# Side-chain chemistry at a nanobody interface with a Cellulophaga DUF1508 protein

A site that mixes exposed hydrocarbon, charged side chains and open backbone poses a chemical problem: a binder must cover the nonpolar surface while replacing the hydrogen bonds that polar groups would otherwise make with water. On the DUF1508 domain-containing protein from Cellulophaga, such a site comprised the N-terminal strands, a helix and the C-terminal tail.

Target sequence: MLDIEKKEDNTFTFSLKTKNNVVLLQGNSFKTKEELHSAIKEIMPSINSLNVFERKTAYNGKFLFNLKGLNGKVIGKSQFYSSEAGMENGIKNLKNSFLSMPNLQTL

Starting nanobody (VHH): AVQLQASGGGFVQPGGSLRLSCAASGFDIDFYGFGWFRQAPGKEREFVSAINMFGDSTYYADSVKGRFTISRDNSKNTVYLQMNSLRAEDTATYYCAALSPRAGSPDEYDYWGQGTQVTVSS

The two are predicted to dock like this:
Amino acid sequence: MLDIEKKEDNTFTFSLKTKNNVVLLQGNSFKTKEELHSAIKEIMPSINSLNVFERKTAYNGKFLFNLKGLNGKVIGKSQFYSSEAGMENGIKNLKNSFLSMPNLQTL
Amino acid sequence: AVQLQASGGGFVQPGGSLRLSCAASGFDIDFYGFGWFRQAPGKEREFVSAINMFGDSTYYADSVKGRFTISRDNSKNTVYLQMNSLRAEDTATYYCAALSPRAGSPDEYDYWGQGTQVTVSS
């Protein structure tokens, strides 16, 4: 599920969630809806590339990933995971979410 | 108030053309997909065409492929259905509907327009 949010400071963000409202990816803030629209469009063709997921270990020993755009800027961040296997499953679930959303599909 | 206004219907001879418009107010269409549906008297509502939020993927019912073209202009907050080579069986009320970015299925439409009548007769 793709949620679009206009924040109190008039910036825009998105989140990708499971049907159970588990956040797979929390998008960064964008100044305009057009910038957010373009960022989501950029993600679609690149989601299966090895170079778009930046895997990280946090100071607390938990795992997360960043989703990066074609210019290398971070578009969004995952939740924290207790294991590398959990993080890798999160990446898999994120890819499957993009492939299953009728609003985002390409032919 | 959220509203979808379908317009552009009318009477046309077989082989003629019409362009339907679906103008949105009360929300921006940028993050919505759109569908066109039609319902003839005594029949179930049927799918006609759909377009994703980017405008780069389109879908058509087999009965309209090659004759109808869906498009969108986000700057005008409007979705269009160009209907060419019209036939008597295309006679129906045509409805536009907005597909939420939160939808998990192509059948999960949040908003529906009132409809516009298309009548194809000799």
């Amino acid at each position: 599920m793709l949620d679009i949010e206009k924040k109190e400071d008039n910036t825009f963000t998105f989140s990708l969630k499971t049907k159970n409202n588990v956040v797979l990816l929390q998008g960064n803030s964008f100044k305009t809806k057009e910038e957010l629209h373009s960022a989501i469009k950029e993600i679609m063709p690149s989601i299966n590339s090895l170079n778009v997921f930046e895997r990280k270990t946090a100071y607390n020993g938990k795992f997360l990933f960043n989703l990066k755009g074609l210019n290398g800027k971070v578009i969004g961040k995952s939740q924290f995971y207790s294991s590398e296997a959990g993080m890798e499953n999160g990446i898999k679930n994120l890819k499957n979410s993009f492939l299953s959303m009728p609003n985002l599909q390409t032919l | 108030a959220v509203q979808l206004q379908a317009s552009g219907g009318g009477f046309v001879q077989p082989g003629g053309s019409l362009r339907l418009s679906c103008a949105a107010s009360g929300f921006d269409i940028d993050f919505y997909g759109f569908g066109w549906f039609r319902q003839a008297p005594g029949k179930e509502r049927e799918f006609v065409s759909a377009i994703n939020m980017f405008g780069d993927s389109t879908y058509y019912a087999d009965s309209v492929k090659g004759r109808f073209t869906i498009s969108r202009d986000n700057s005008k907050n409007t979705v269009y259905l160009q209907m060419n080579s019209l036939r008597a069986e295309d006679t129906a009320t045509y409805y536009c509907a907005a597909l939420s970015p939160r939808a998990g299925s192509p059948d999960e439409y949040d908003y529906w327009g009132q409809g516009t009548q298309v009548t194809v007769s000799s």

Residues were numbered sequentially along each chain, without an antibody scheme. Each mutant was made from the current lead, the best design up to that point, and compared with it. All structures, and all judgments of whether binding rose, fell or held, were computed rather than measured.

## CDR1 and CDR2 at the C-terminal tail

The first mutant changed Tyr32 to Pro in the binder's CDR1 loop, where the tyrosine only grazed target Asn103. It was predicted to associate far less readily than the starting design. No reliable pose emerged. Proline removes the ring and constrains the backbone, either of which may have distorted the loop.

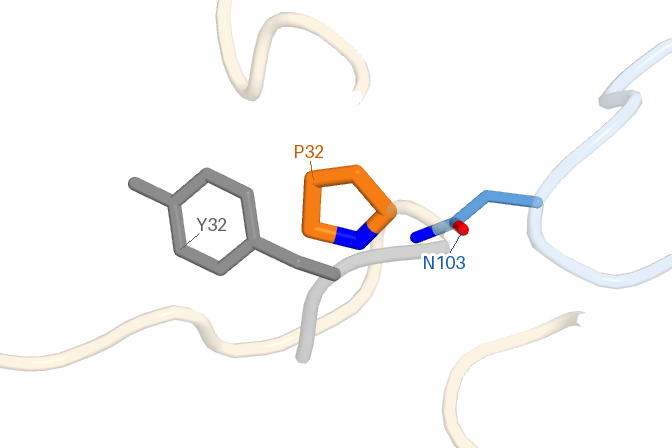
Tyr32 to Pro, overlaid on the earlier pose near target Asn103, with the old side chain gray, the new one orange and target residues blue. In every panel, a dashed line is a polar contact in that particular model; only those that persist from model to model count as bonds in the text.

In CDR2, changing Asn52 to Leu replaced an amide that hydrogen-bonded to the backbone of target Gln105. This severely impaired predicted binding. The binder could not be placed with confidence, plausibly because leucine, although similar in size, offers that backbone no polar partner.

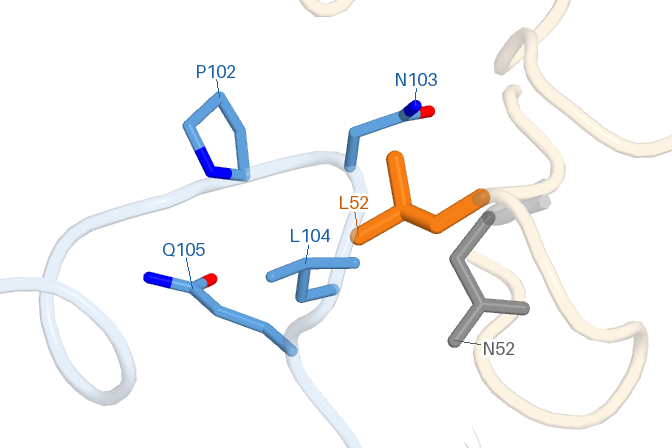
Asn52 to Leu, overlaid on the earlier pose beside target Pro102 through Gln105.

## CDR3 between the target's termini

The change of Gly104 to Gln added a side chain where CDR3 had lightly brushed target Ser100 and Pro102. Computed binding came out stronger than for the starting design, and the mutant became the current lead. The glutamine lay against target Met1 and Lys19, while binder Leu99 and Ser100 gained backbone hydrogen bonds to target Asn103. The benefit may have come from both the added reach and a resettling of the loop.

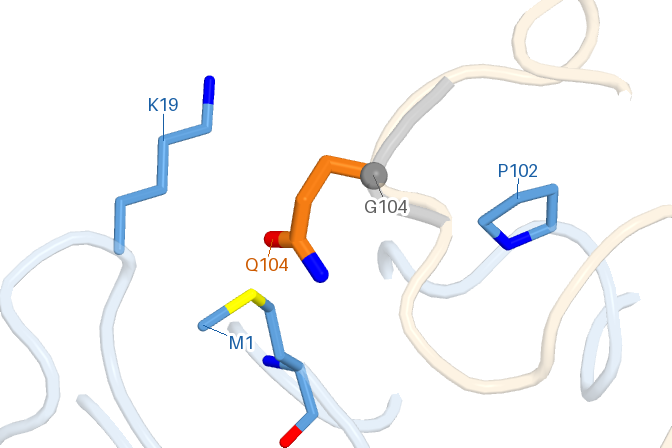
Gly104 to Gln, with target Met1, Lys19 and Pro102.

Changing Leu99 to Arg altered a CDR3 residue that rested on target Pro102 and Asn103 and bonded to the latter through its backbone. The complex was predicted to form more readily, and the change was kept. Arginine retained the Pro102 contact and the backbone bond and added a side-chain hydrogen bond to Asn103, although binder Gln104 left target Lys19. Its long stem probably stood in for leucine while its tip supplied a donor.

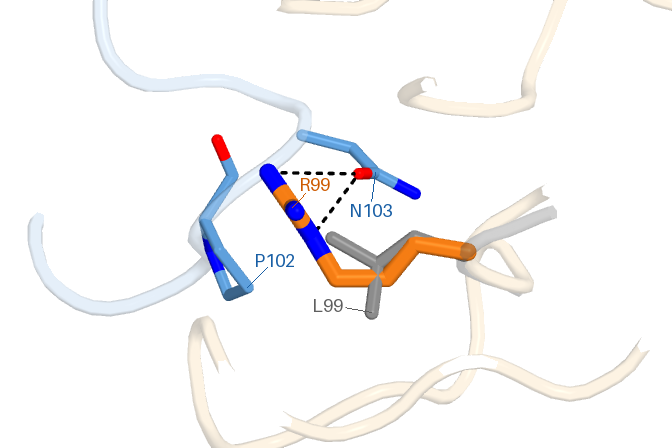
Leu99 to Arg, with target Pro102 and Asn103.

Further along CDR3, Pro101 to Leu replaced a ring that sat against target Leu2. This mutant was expected to associate much less readily than the current lead. It gave no dependable pose, suggesting that hydrophobicity could not substitute for proline's compact shape and backbone restraint.

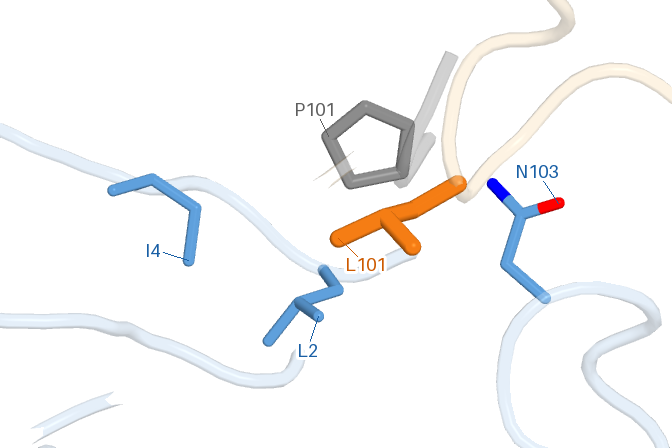
Pro101 to Leu, overlaid on the earlier pose near target Leu2, Ile4 and Asn103.

## CDR1 and CDR2 along the helix and tail

Changing Tyr32 to Ser shortened the CDR1 residue that skimmed target Asn103. Modelled binding was greatly impaired. Serine kept that marginal touch, but binder Arg99 lost its hydrogen bonds to Asn103, even as binder Asn52 and Pro106 found new contacts on the tail. As with proline here, loss of the ring may have removed a support for the binding loops.

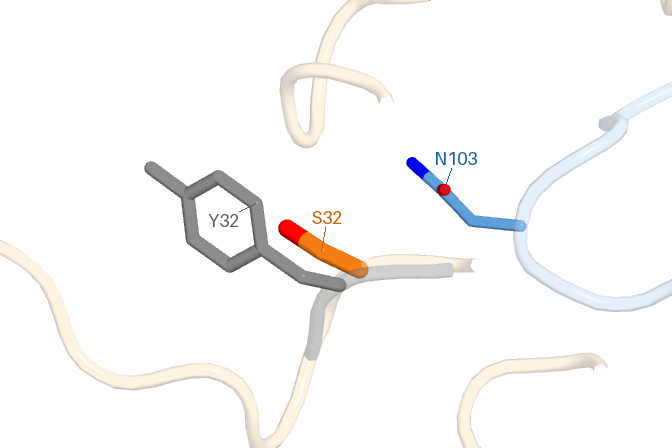
Tyr32 to Ser, beside target Asn103.

Asn52 to Met put a flexible thioether in place of the CDR2 amide, which now touched target Asn103 as well as bonding to the Gln105 backbone. Predicted binding came out far weaker than for the current lead. No credible pose was found, which, as with leucine, pointed to a need for a short polar side chain.

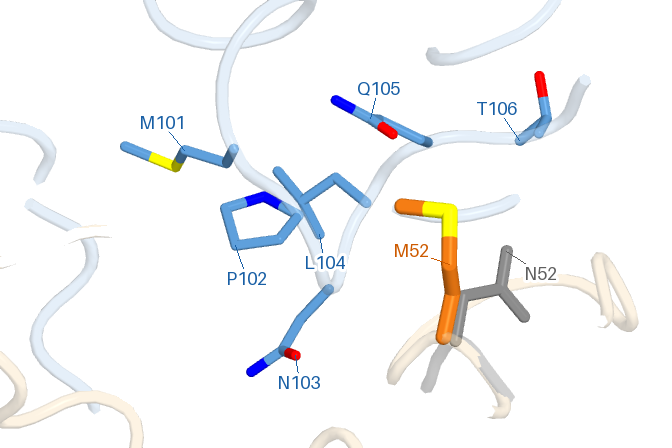
Asn52 to Met, overlaid on the earlier pose along target Met101 through Thr106.

Asp30 to Asn neutralized a CDR1 residue that formed a salt bridge with target Lys33, lay near the like-charged Glu34 and bonded through its backbone to His37. The complex was computed to form less readily. Asparagine preserved the backbone bond and contact with Lys33 but not the salt bridge, and binder Phe54 lost target Met44. Attraction to the lysine apparently outweighed any repulsion from the glutamate.

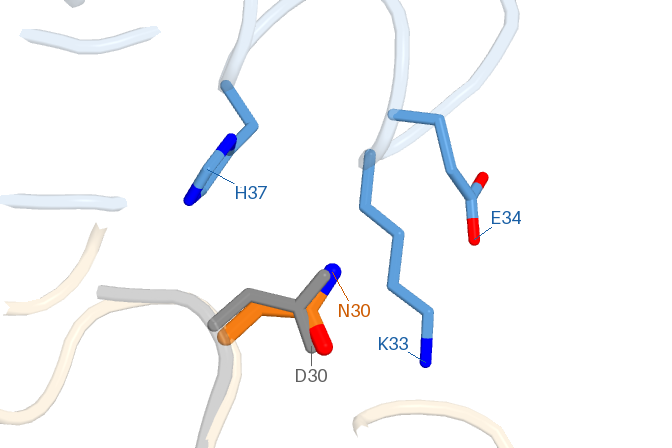
Asp30 to Asn, with target Lys33, Glu34 and His37.

Gly33 to Ser added a small side chain where the CDR1 backbone hydrogen-bonded to target Asn103. The mutant was predicted to associate less readily than the current lead. Serine touched and bonded to Asn103 itself, but binder Arg99 lost its side-chain bond to that residue and binder Asn52 lost contact with it. The new interactions may have displaced better ones.

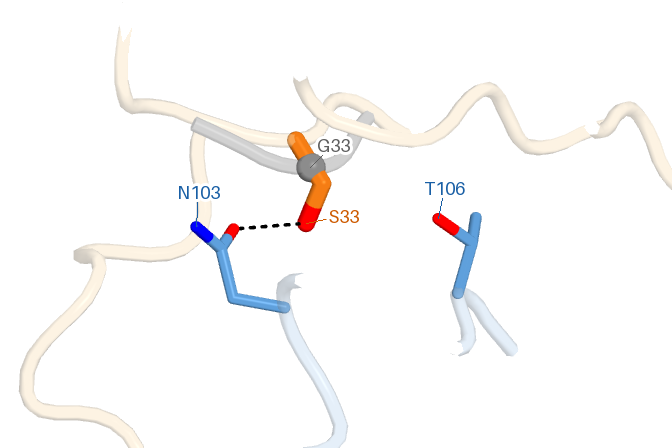
Gly33 to Ser, with target Asn103 and Thr106.

Met53 to Gln changed a CDR2 residue that nestled against target Asn103 and Leu104, its backbone bonding to His37 and to the Asn103 backbone. The change sharply impaired computed binding. No trustworthy pose remained to inspect, but an amide is probably costlier than methionine to bury beside a leucine.

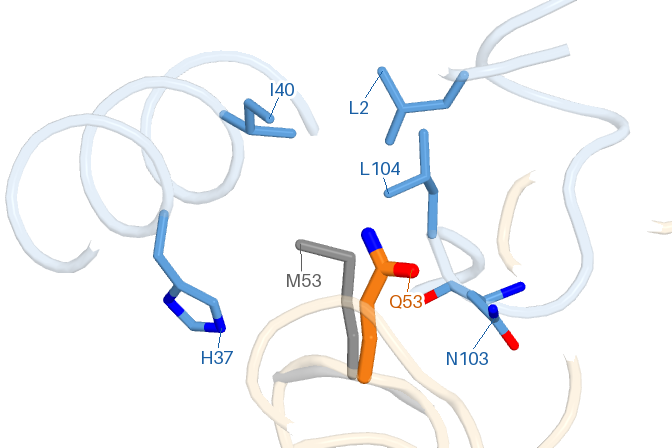
Met53 to Gln, overlaid on the earlier pose among target Leu2, His37, Ile40, Asn103 and Leu104.

Ser57 to Phe enlarged a CDR2 residue lying against target Thr106. Modelled binding came out weaker than for the current lead. The ring met target Gln105 instead, and binder Asp56 gained a salt bridge with target Lys41, but binder Asn52 and Met53 no longer fitted against target Asn103. The added bulk may have nudged CDR2 from its seat.

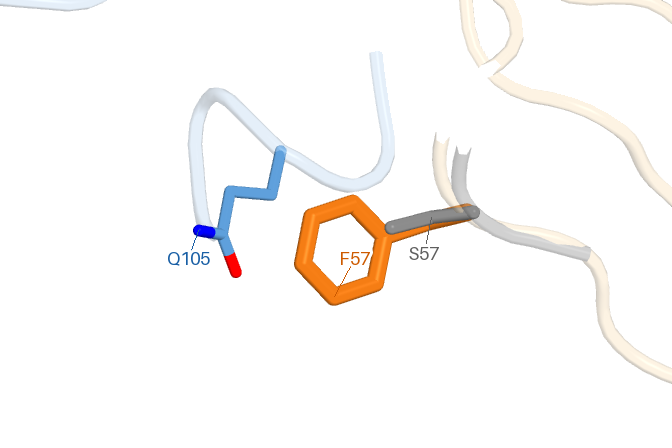
Ser57 to Phe near target Gln105, with the earlier binder overlaid on the new pose.

## CDR1 and CDR3 across the strands, helix and tail

Asp28 to Tyr replaced a CDR1 carboxylate that touched target Lys33 and formed a salt bridge with it. The complex was predicted to form more readily, and this mutant became the current lead. Tyrosine stayed against Lys33, reached target Phe12 and hydrogen-bonded to target Lys6. Wider coverage probably repaid the lost charge, particularly as binder Asp30 still paired with Lys33.

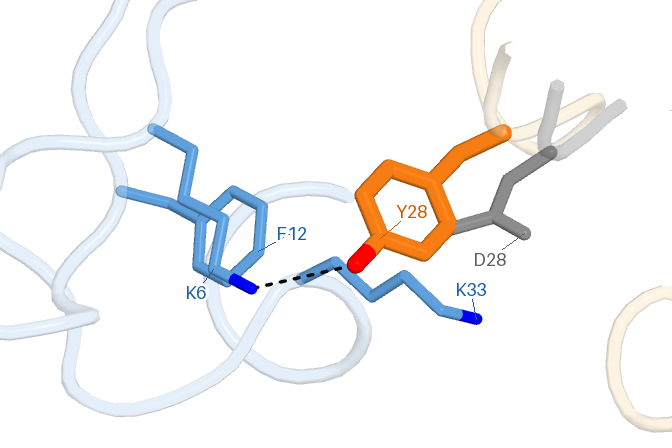
Asp28 to Tyr, with target Lys6, Phe12 and Lys33.

Gly33 to Leu placed a branched side chain where the CDR1 backbone bonded to target Asn103. The mutant was expected to associate far less readily than the current lead. Leucine met target Gln105, the pose shifted, and binder Tyr28 lost its bond to target Lys6. Together with the serine result, this suggested little room for a side chain.

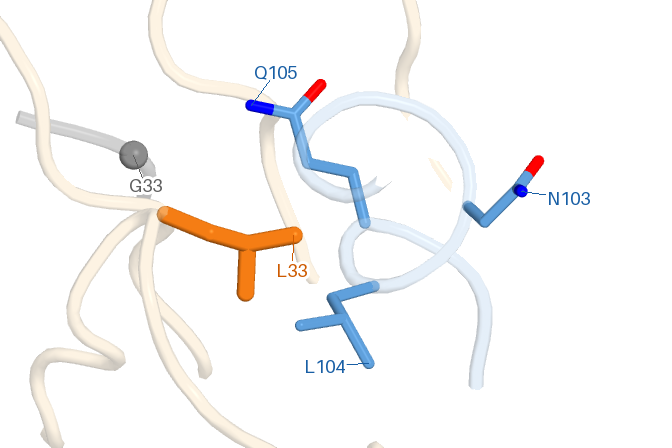
Gly33 to Leu, with target Asn103, Leu104 and Gln105.

Ala103 to Trp enlarged a CDR3 residue that scarcely reached target Pro102. Predicted binding was strongly impaired. The indole contacted target Thr18 and Ser97, but hydrogen bonds from binder Tyr28 to target Lys6 and from binder Asn52 to target Gln105 disappeared. Accommodating the ring seemingly disturbed the other loops.

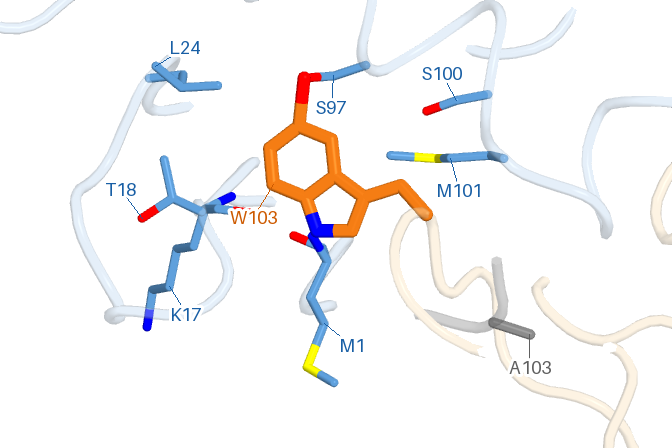
Ala103 to Trp near target Met1, Thr18 and Ser97, with the earlier binder overlaid on the new pose.

Arg99 to Asn shortened the CDR3 residue that lay on target Pro102 and Asn103 and bonded to the latter through both backbone and side chain. Computed binding came out much weaker than for the current lead. Asparagine kept only the Pro102 contact, and the binder moved on the target. Polarity alone appeared insufficient without arginine's reach or the hydrocarbon surface it shared with leucine.

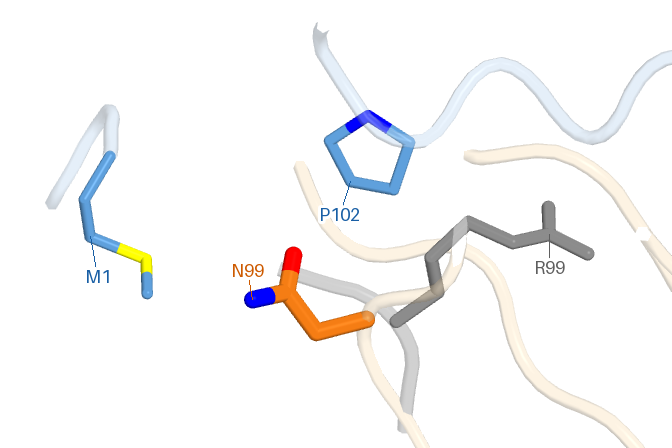
Arg99 to Asn near target Met1 and Pro102, with the earlier binder overlaid on the new pose.

Gly33 to Ser recurred, now alongside binder Tyr28, at the glycine whose backbone bonded to target Asn103. The complex was again predicted to form less readily. Serine bonded to Asn103 as before, and contacts with target Leu2 and Asp3 were added, but binder Asn52 lost its bond to the target Gln105 backbone. In both backgrounds, serine seemed to unsettle its neighbors' hold on the tail.

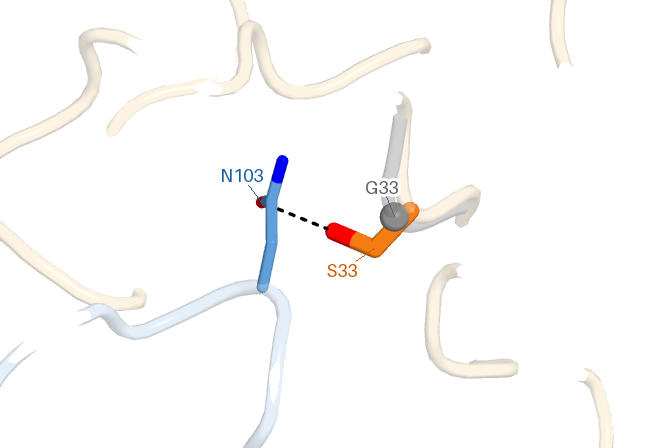
Gly33 to Ser, beside target Asn103.

Tyr32 to Asp introduced a charge at the CDR1 position in glancing contact with target Asn103. The mutant was computed to associate far less readily than the current lead. No convincing pose resulted. Target contacts did not explain this position's sensitivity, although proline, serine and aspartate were all consistent with a structural role for the ring.

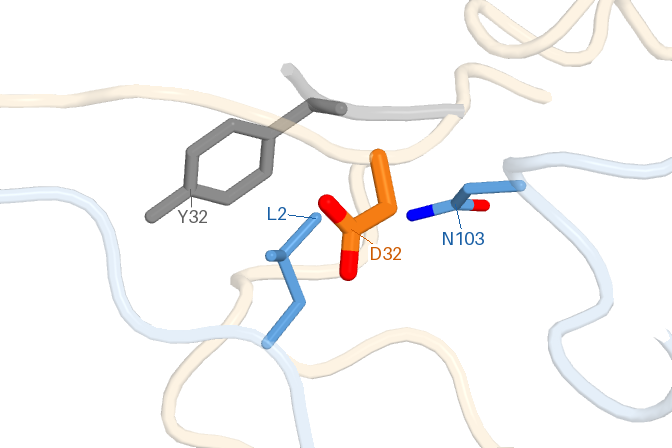
Tyr32 to Asp, overlaid on the earlier pose near target Leu2 and Asn103.

Phe31 to Arg replaced a CDR1 ring surrounded by target Ile4, Lys33, Leu36, His37 and Ile40. The change drastically impaired modelled binding. The binder's placement became uncertain, probably because a positive charge was ill suited to a largely nonpolar patch bordered by lysine.

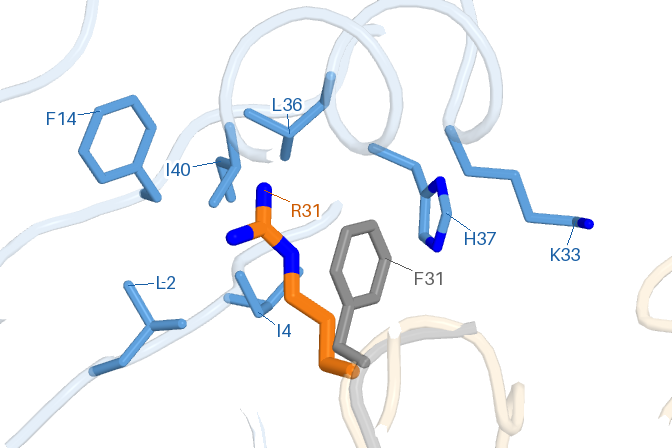
Phe31 to Arg, overlaid on the earlier pose among target Ile4, Lys33, Leu36, His37 and Ile40.

## The interface as a whole

The best design combined Gly104 to Gln, Leu99 to Arg and Asp28 to Tyr. It was predicted to bind far better than the starting nanobody, with moderate confidence in the modelled interface.

Final sequence: AVQLQASGGGFVQPGGSLRLSCAASGFYIDFYGFGWFRQAPGKEREFVSAINMFGDSTYYADSVKGRFTISRDNSKNTVYLQMNSLRAEDTATYYCAARSPRAQSPDEYDYWGQGTQVTVSS

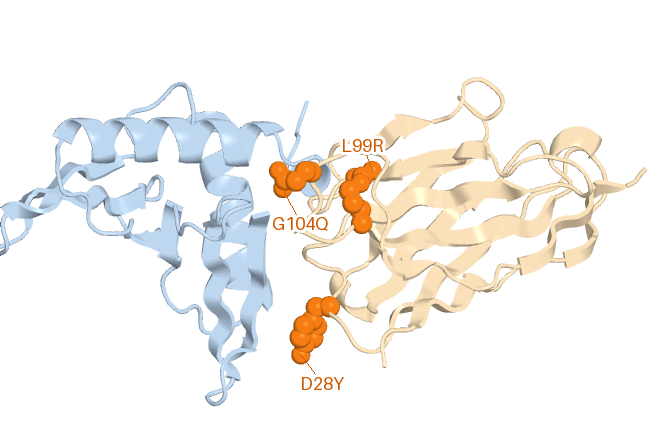
The final complex, with the target pale blue, the binder pale orange and the side chains of binder Tyr28, Arg99 and Gln104 as orange spheres.

On the target's helix and strands, the predictions favored aromatic coverage with a retained salt bridge: binder Phe31 in the nonpolar patch, Tyr28 spanning target Lys6, Phe12 and Lys33, and an acid at binder position 30. Binder Phe54 also covered much of the helix but was never varied.

Along the tail, they favored hydrogen bonds centered on target Asn103 and Gln105, supported by a short amide at binder position 52, nonpolar methionine at 53 and a long donor at 99. Glutamine was preferred to glycine at binder position 104, perhaps indirectly, since its own contacts did not persist in the final model.

The predictions disfavored replacing binder Tyr32 or Pro101, adding a side chain at 33, placing large rings at 57 or 103, and putting polar groups at 31 or 53 or nonpolar ones at 52. New contacts tended to help only when the existing hold on the tail was preserved.